User: The target is a Fis family transcriptional regulator from Paraburkholderia, possibly just one domain.

Target: MLDPYNIGVCAELEIIAGMPVSKKTVSSRKAVQSRQSKRLFLPLARENAEKVVLRCRMALESIRRGDGDRTAADLMASTLLLTTFLTEAGHGLLPMSLLEETERMLFDTLNTGVQTGVWVFAEPLIRSLMTVVNEHDRQLRETRLRVVIEASARLDRYIDRQKAGAA

Starting nanobody, numbered sequentially: EVQLQASGGGLVQPGGSLRLSCAASGITSRIQAMSWYRQAPGKQREVVATIARSGRTNYQDSVEGRFTISRDMAKNTVYLQMNSLKPEDTAVYFCNAILRGDTVTFYWGQGTQVTVSS

A model of the two together, with the target as the first chain:
């Protein structure tokens, strides 16, 4: 049932976790760790949040235009899962029923896409994902970075379990 | 809402060429993509090539460089030019149209046999 696939999670997680870091010495690691601790109480820097959201919107628009591919579909899946995980952690405004129905529709579409090579999304799924991307935008601007990093780590574990189950 | 008529199959020697055609009729304005699939004896049906409404094309690795999918928008027809044919390309080829609305709907044409043998 589950396909072993590499969701575009690395790209979004790279932006989320891509704060400048130097780890060449022990003293350098202490200084970097201290700065990271202070940033954990603040949301992701605005410029970085804007980059993540722009990528999500561009991917969804490509799907709307009929130019969707696996990379765009994978990015939608990681965005939906991160939004859901942040909502479960108490940082969401969307009903869980909306997120659960969107997840069902999206994963059905992803399964068809892997089996057929066709990445066409139905209109209700596109509308739901537009709502999800808007919520993800709000979450990234308003949620402390520590919570976002924890949700991202949860997504990594989820993806790892899916790959192991497929084997 | 959409009917597909595939044609152009046949018997050809290795290294030869064939051109498949798939004419679409009905409510063709809602077609988001058209694809060619193939099914060899004892194998699962697999996608060979796809052309999106935008004109973007995608190919299975095994046929890239040998097959070309194209369309004539005035005739609502999609073509698959198959060059440098190999015995492993022997299969029944199906065209497919994908429509987007409240659901994603797949419409299938009848298959056309392609046989590559000496």

Model: All structures and changes in binding here are predicted rather than measured.

User: Binder Ile98, in CDR3, rests against target Val118 and Val120. Is isoleucine 98 to threonine expected to increase affinity?

Model: Yes, an increase is expected, and this becomes the working design. Threonine reaches both valines too, so contacts alone don't explain the gain; a smaller, still branched side chain may fit better.

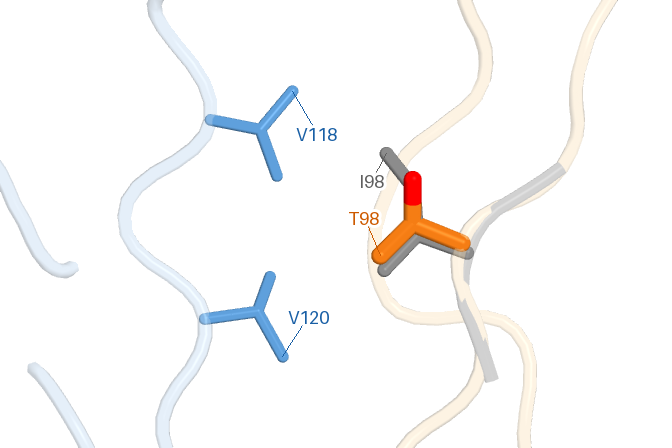
Isoleucine 98 to threonine beside Val118 and Val120, with the old side chain gray, the new one orange and target residues blue. Only one of the repeated predictions is pictured each time, with dashes for its possible hydrogen bonds; the description keeps to bonds found in a majority of the models.

User: In CDR2, Arg56 forms a salt bridge with target Asp67, hydrogen-bonds to Gly68's backbone and touches Asp69. Is arginine 56 to serine likely to strengthen binding?

Model: No, it probably weakens it, so arginine stays. Serine manages only a hydrogen bond to Asp67. This acidic loop seems to favor a long, positive partner.

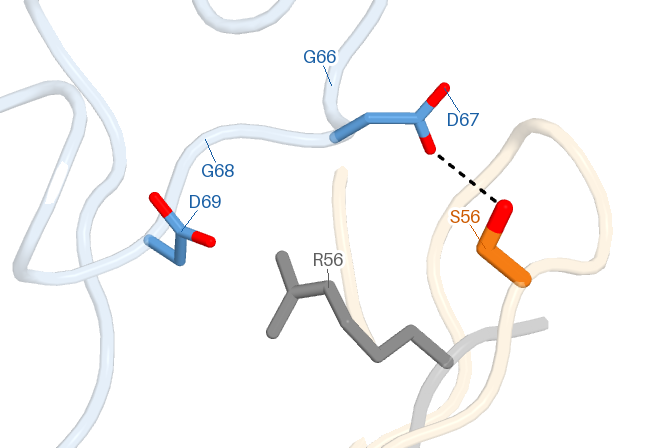
Arginine 56 to serine, with the target loop from Gly66 to Asp69.

User: Thr98 lies against target Val118 and Val120. Before I order threonine 98 to serine, does it hurt binding?

Model: Yes, predicted binding suffers badly, and threonine stays. No reliable bound arrangement emerges. Serine lacks the branching methyl of threonine and isoleucine, which the valines may need.

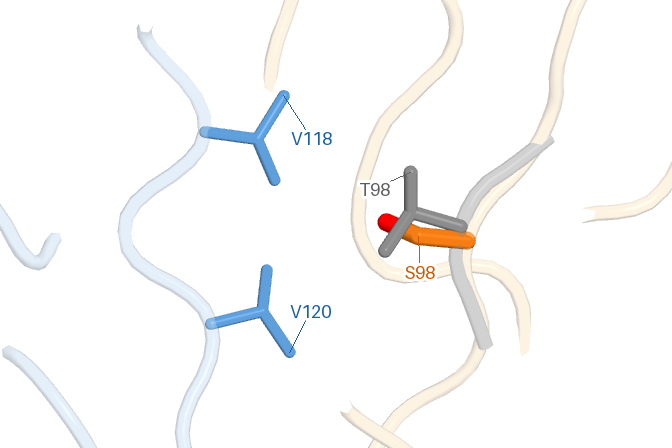
Threonine 98 to serine, overlaid on the earlier pose near target Val118 and Val120.

User: Ser54 in CDR2 touches and hydrogen-bonds to target Asp67, while Gly101 in CDR3 bonds backbone to backbone with target Glu123. Are serine 54 to asparagine and glycine 101 to lysine tolerated together?

Model: No, a large loss of affinity is predicted, and neither is kept. Both positions retain their contacts and some appear elsewhere, but binder Arg100 stops packing against target Arg64. Added bulk may shift the loops, though neither replacement can be singled out.

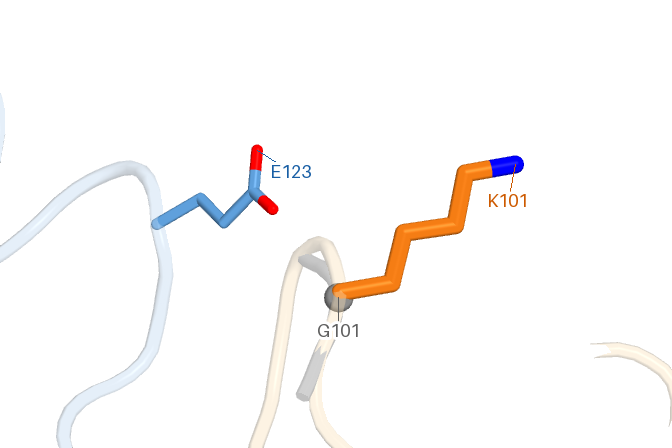
Glycine 101 to lysine beside target Glu123.

User: Ser35 in CDR1 grazes target Val118, and Ser54 bonds to Asp67. Are serine 35 to aspartate and serine 54 to alanine expected to increase affinity?

Model: No, a steep decrease is expected, so both serines stay. The model cannot place this candidate confidently. A charge beside nonpolar Val118 could be costly, but the two effects aren't separable.

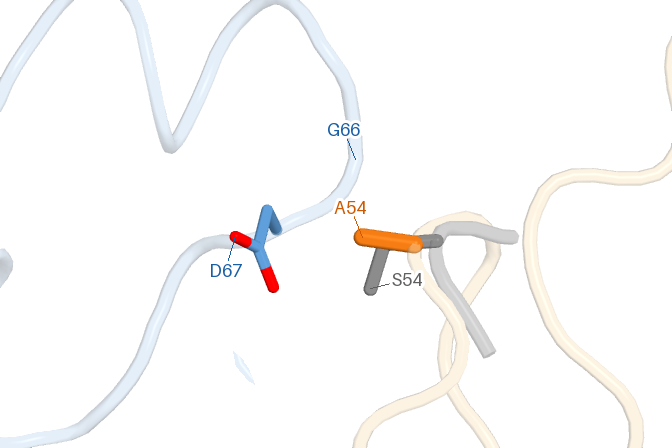
Serine 54 to alanine, overlaid on the earlier pose near target Gly66 and Asp67.

User: Asp102 in CDR3 only brushes target Ala122 and Pro124. Is aspartate 102 to isoleucine likely to strengthen binding?

Model: No, it probably weakens it, and aspartate remains. Isoleucine makes the same faint contacts. Perhaps a greasy side chain finds too little to bury itself against here.

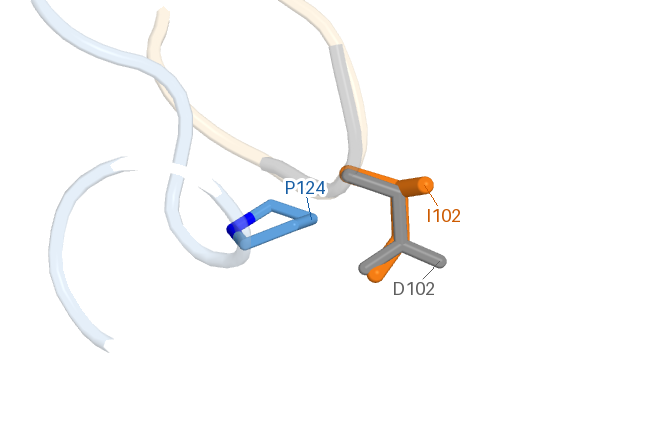
Aspartate 102 to isoleucine near target Pro124.

User: Val104 in CDR3 nestles against target Val120, Phe121 and Ala122. If I order valine 104 to phenylalanine, does binding suffer?

Model: Yes, severely in the prediction, so valine stays. No convincing complex forms, suggesting that the ring is too large for this spot.

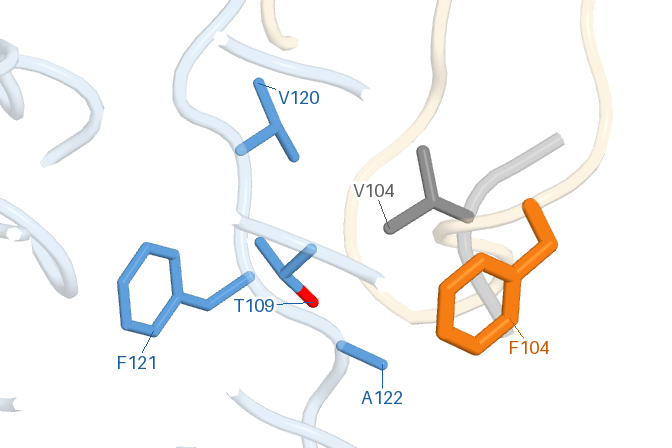
Valine 104 to phenylalanine, overlaid on the earlier pose near target Thr109, Val120, Phe121 and Ala122.

User: Arg100 in CDR3 hydrogen-bonds to the backbone of target Ile63 and Arg64, forms a salt bridge with Glu123, and packs against Arg64, Phe121 through Glu123, and Ile126. Ser54 bonds to Asp67. Are serine 54 to lysine and arginine 100 to lysine tolerated together?

Model: No, predicted affinity falls sharply, and both are dropped. The binder's placement becomes uncertain. Lysine preserves arginine's charge but not its flat, hydrogen-bonding head, although position 54 could also be responsible.

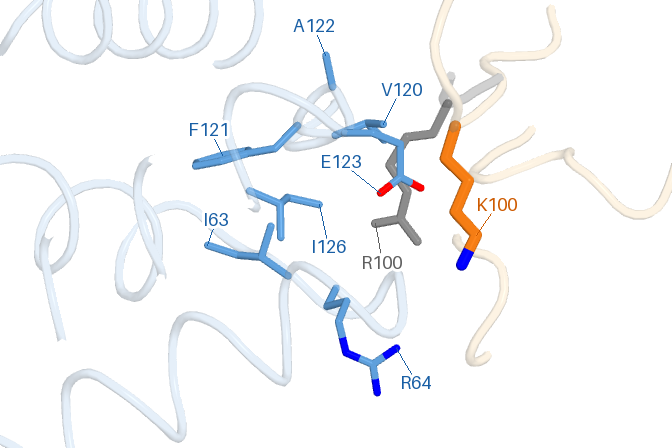
Arginine 100 to lysine, overlaid on the earlier pose among target Ile63, Arg64, Glu123 and Ile126.

User: Ala52 in CDR2 skims target Gly66, and Thr103 in CDR3 skims Ala122. Are alanine 52 to asparagine and threonine 103 to lysine expected to increase affinity?

Model: Yes, an increase is expected, and both join the working design. Asn52 hydrogen-bonds to target Gly68's backbone, while Lys103 remains marginal. Binder Ala33 and Thr50 now meet Val118, and binder Arg53 gains a backbone bond with Gly66. CDR2 may be better seated, but this pair alone can't assign credit.

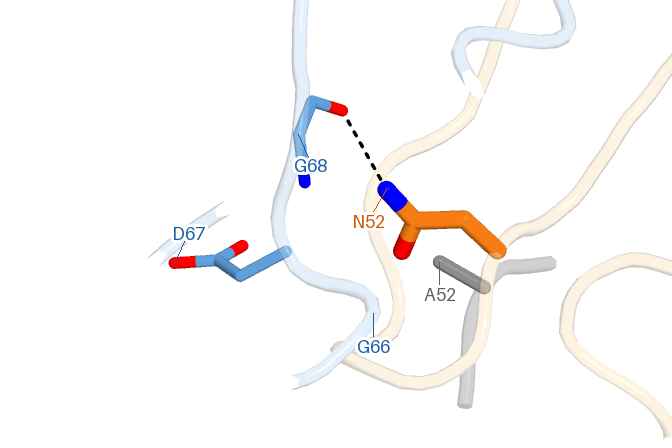
Alanine 52 to asparagine beside target Gly66, Asp67 and Gly68.

User: Arg100 still links target Ile63 and Arg64 with Glu123. Is arginine 100 to tryptophan likely to strengthen binding?

Model: No, it probably weakens it greatly, so arginine stays. Tryptophan packs against target Val120, Glu123 and Ile126 and bonds to Phe121's backbone, but loses the salt bridge and the bonds to Ile63 and Arg64. Binder Asp102 also ends up near the like-charged Glu123. Bulk apparently cannot replace that polar network.

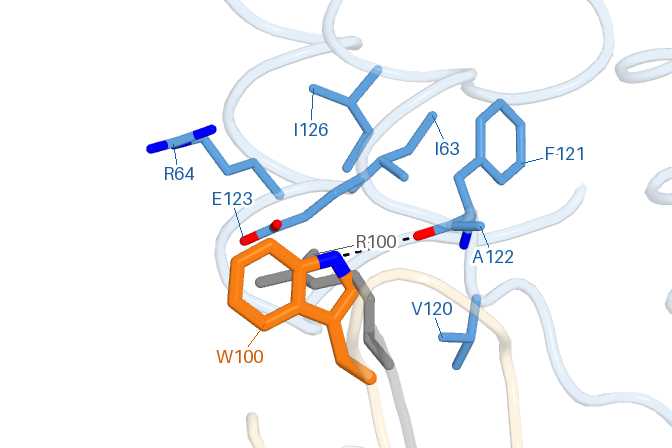
Arginine 100 to tryptophan among target Ile63, Arg64, Val120, Phe121, Glu123 and Ile126.

User: Ser54 now bonds backbone to backbone with target Gly66, besides touching and bonding to Asp67. Before I order serine 54 to glycine, does it hurt binding?

Model: No, it is actually predicted to help, and it enters the working design. The Asp67 contacts vanish while the Gly66 bond persists. Glycine's flexibility may let the turn settle more comfortably.

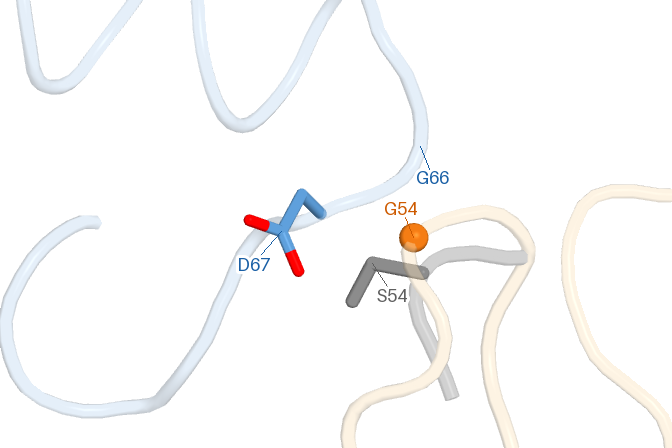
Serine 54 to glycine beside target Gly66 and Asp67.

User: Arg100 retains its bonds to target Ile63, Arg64 and Glu123. Is arginine 100 to leucine tolerated without loss of affinity?

Model: No, a heavy loss is predicted, and arginine remains. No trustworthy pose is found. Leucine offers neither charge nor side-chain hydrogen bonds, which this site appears to require.

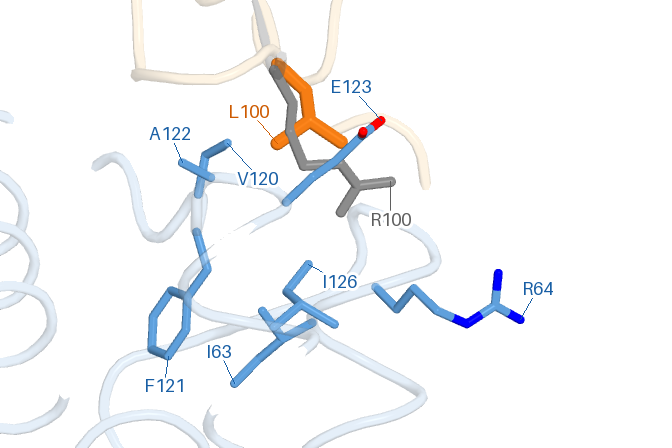
Arginine 100 to leucine, overlaid on the earlier pose among target Ile63, Arg64, Glu123 and Ile126.

User: Lys103 has only glancing contact with target Ala122. Is lysine 103 to arginine expected to increase affinity?

Model: No, essentially no change is expected, so lysine stays. Arginine is equally peripheral, and either positive side chain probably faces mostly solvent.

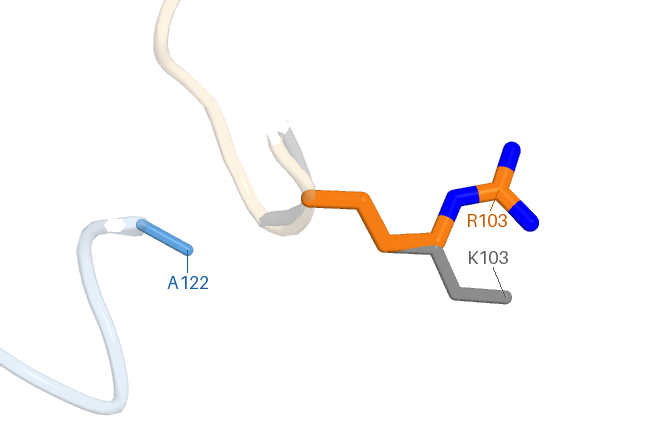
Lysine 103 to arginine near target Ala122.

User: Asn52 now hydrogen-bonds to the backbone of target Gly66 and Gly68. Is asparagine 52 to alanine likely to strengthen binding?

Model: No, it probably weakens it, and asparagine stays. Alanine merely grazes Gly66, and binder Thr50 loses Val118. This reversal isolates position 52, suggesting that its amide helps anchor CDR2.

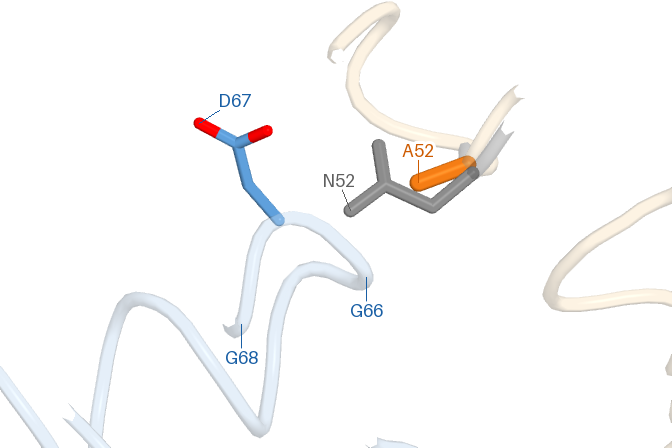
Asparagine 52 to alanine beside target Gly66, Asp67 and Gly68.

User: Gly101 holds target Glu123 through the backbone. If I order glycine 101 to arginine, does it hurt binding?

Model: Yes, predicted binding suffers, so glycine stays. The backbone bond survives, but no salt bridge forms. Binder Arg53 gains a bond to target Arg65's backbone, and Arg100 trades packing against Arg64 for Val120. The candidate with Lys101 also lost that Arg64 packing, so a long side chain here may displace Arg100.

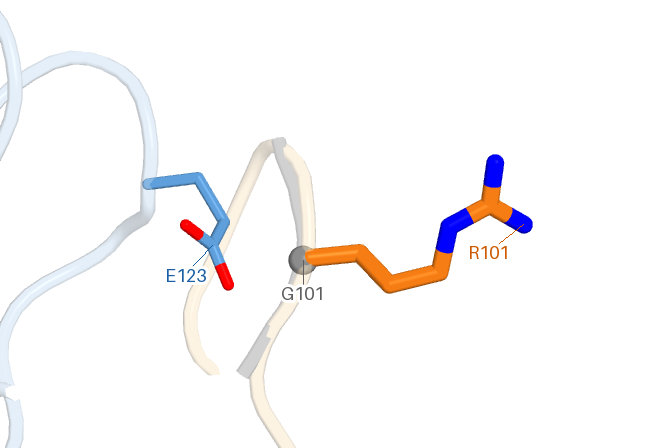
Glycine 101 to arginine beside target Glu123.

User: Asp102 lightly touches target Ala122 and Pro124. Is aspartate 102 to asparagine tolerated without loss of affinity?

Model: Yes, predicted affinity is about unchanged, and the working design keeps aspartate. Contacts remain faint. Given the isoleucine result, polarity seems to matter more than charge here.

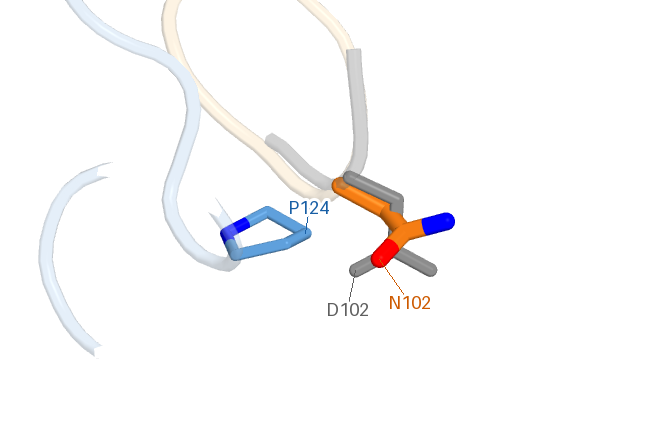
Aspartate 102 to asparagine near target Pro124.

User: Which design comes out best, and what does this target want?

Model: The best carries isoleucine 98 to threonine, alanine 52 to asparagine, threonine 103 to lysine and serine 54 to glycine. It is predicted to bind far better than the start, with a confidently modelled interface.

Final sequence: EVQLQASGGGLVQPGGSLRLSCAASGITSRIQAMSWYRQAPGKQREVVATINRGGRTNYQDSVEGRFTISRDMAKNTVYLQMNSLKPEDTAVYFCNATLRGDKVTFYWGQGTQVTVSS

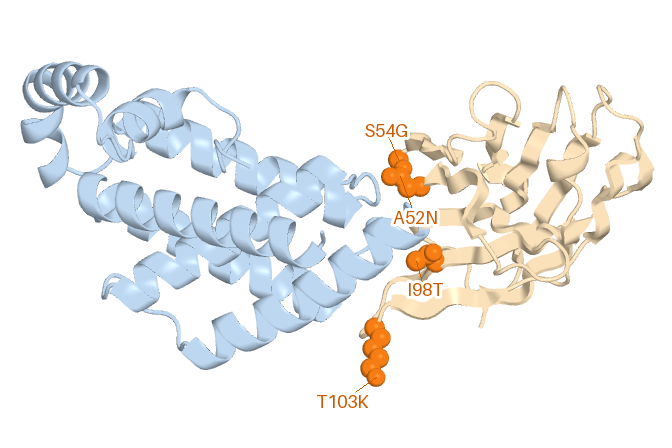
The final complex, with the target pale blue, the binder pale orange and the changed side chains as orange spheres.

The predictions favor arginine at binder position 100, linking the backbone of target Ile63 and Arg64 to Glu123, with glycine beside it at 101. Against the target's nonpolar stretch from Val118 to Ala122, they favor compact, branched side chains: threonine at 98 and valine at 104. For the target's acidic loop from Gly66 to Asp69, they favor asparagine at 52 and glycine at 54 to bond with its backbone, and arginine at 56 to pair with its aspartates. Binder positions 102 and 103 are peripheral and accept similar polar residues.

The predictions argue against replacing Arg100, shrinking 56 or 98 to serine, and placing a long side chain at 101, a greasy one at 102 or an aromatic ring at 104.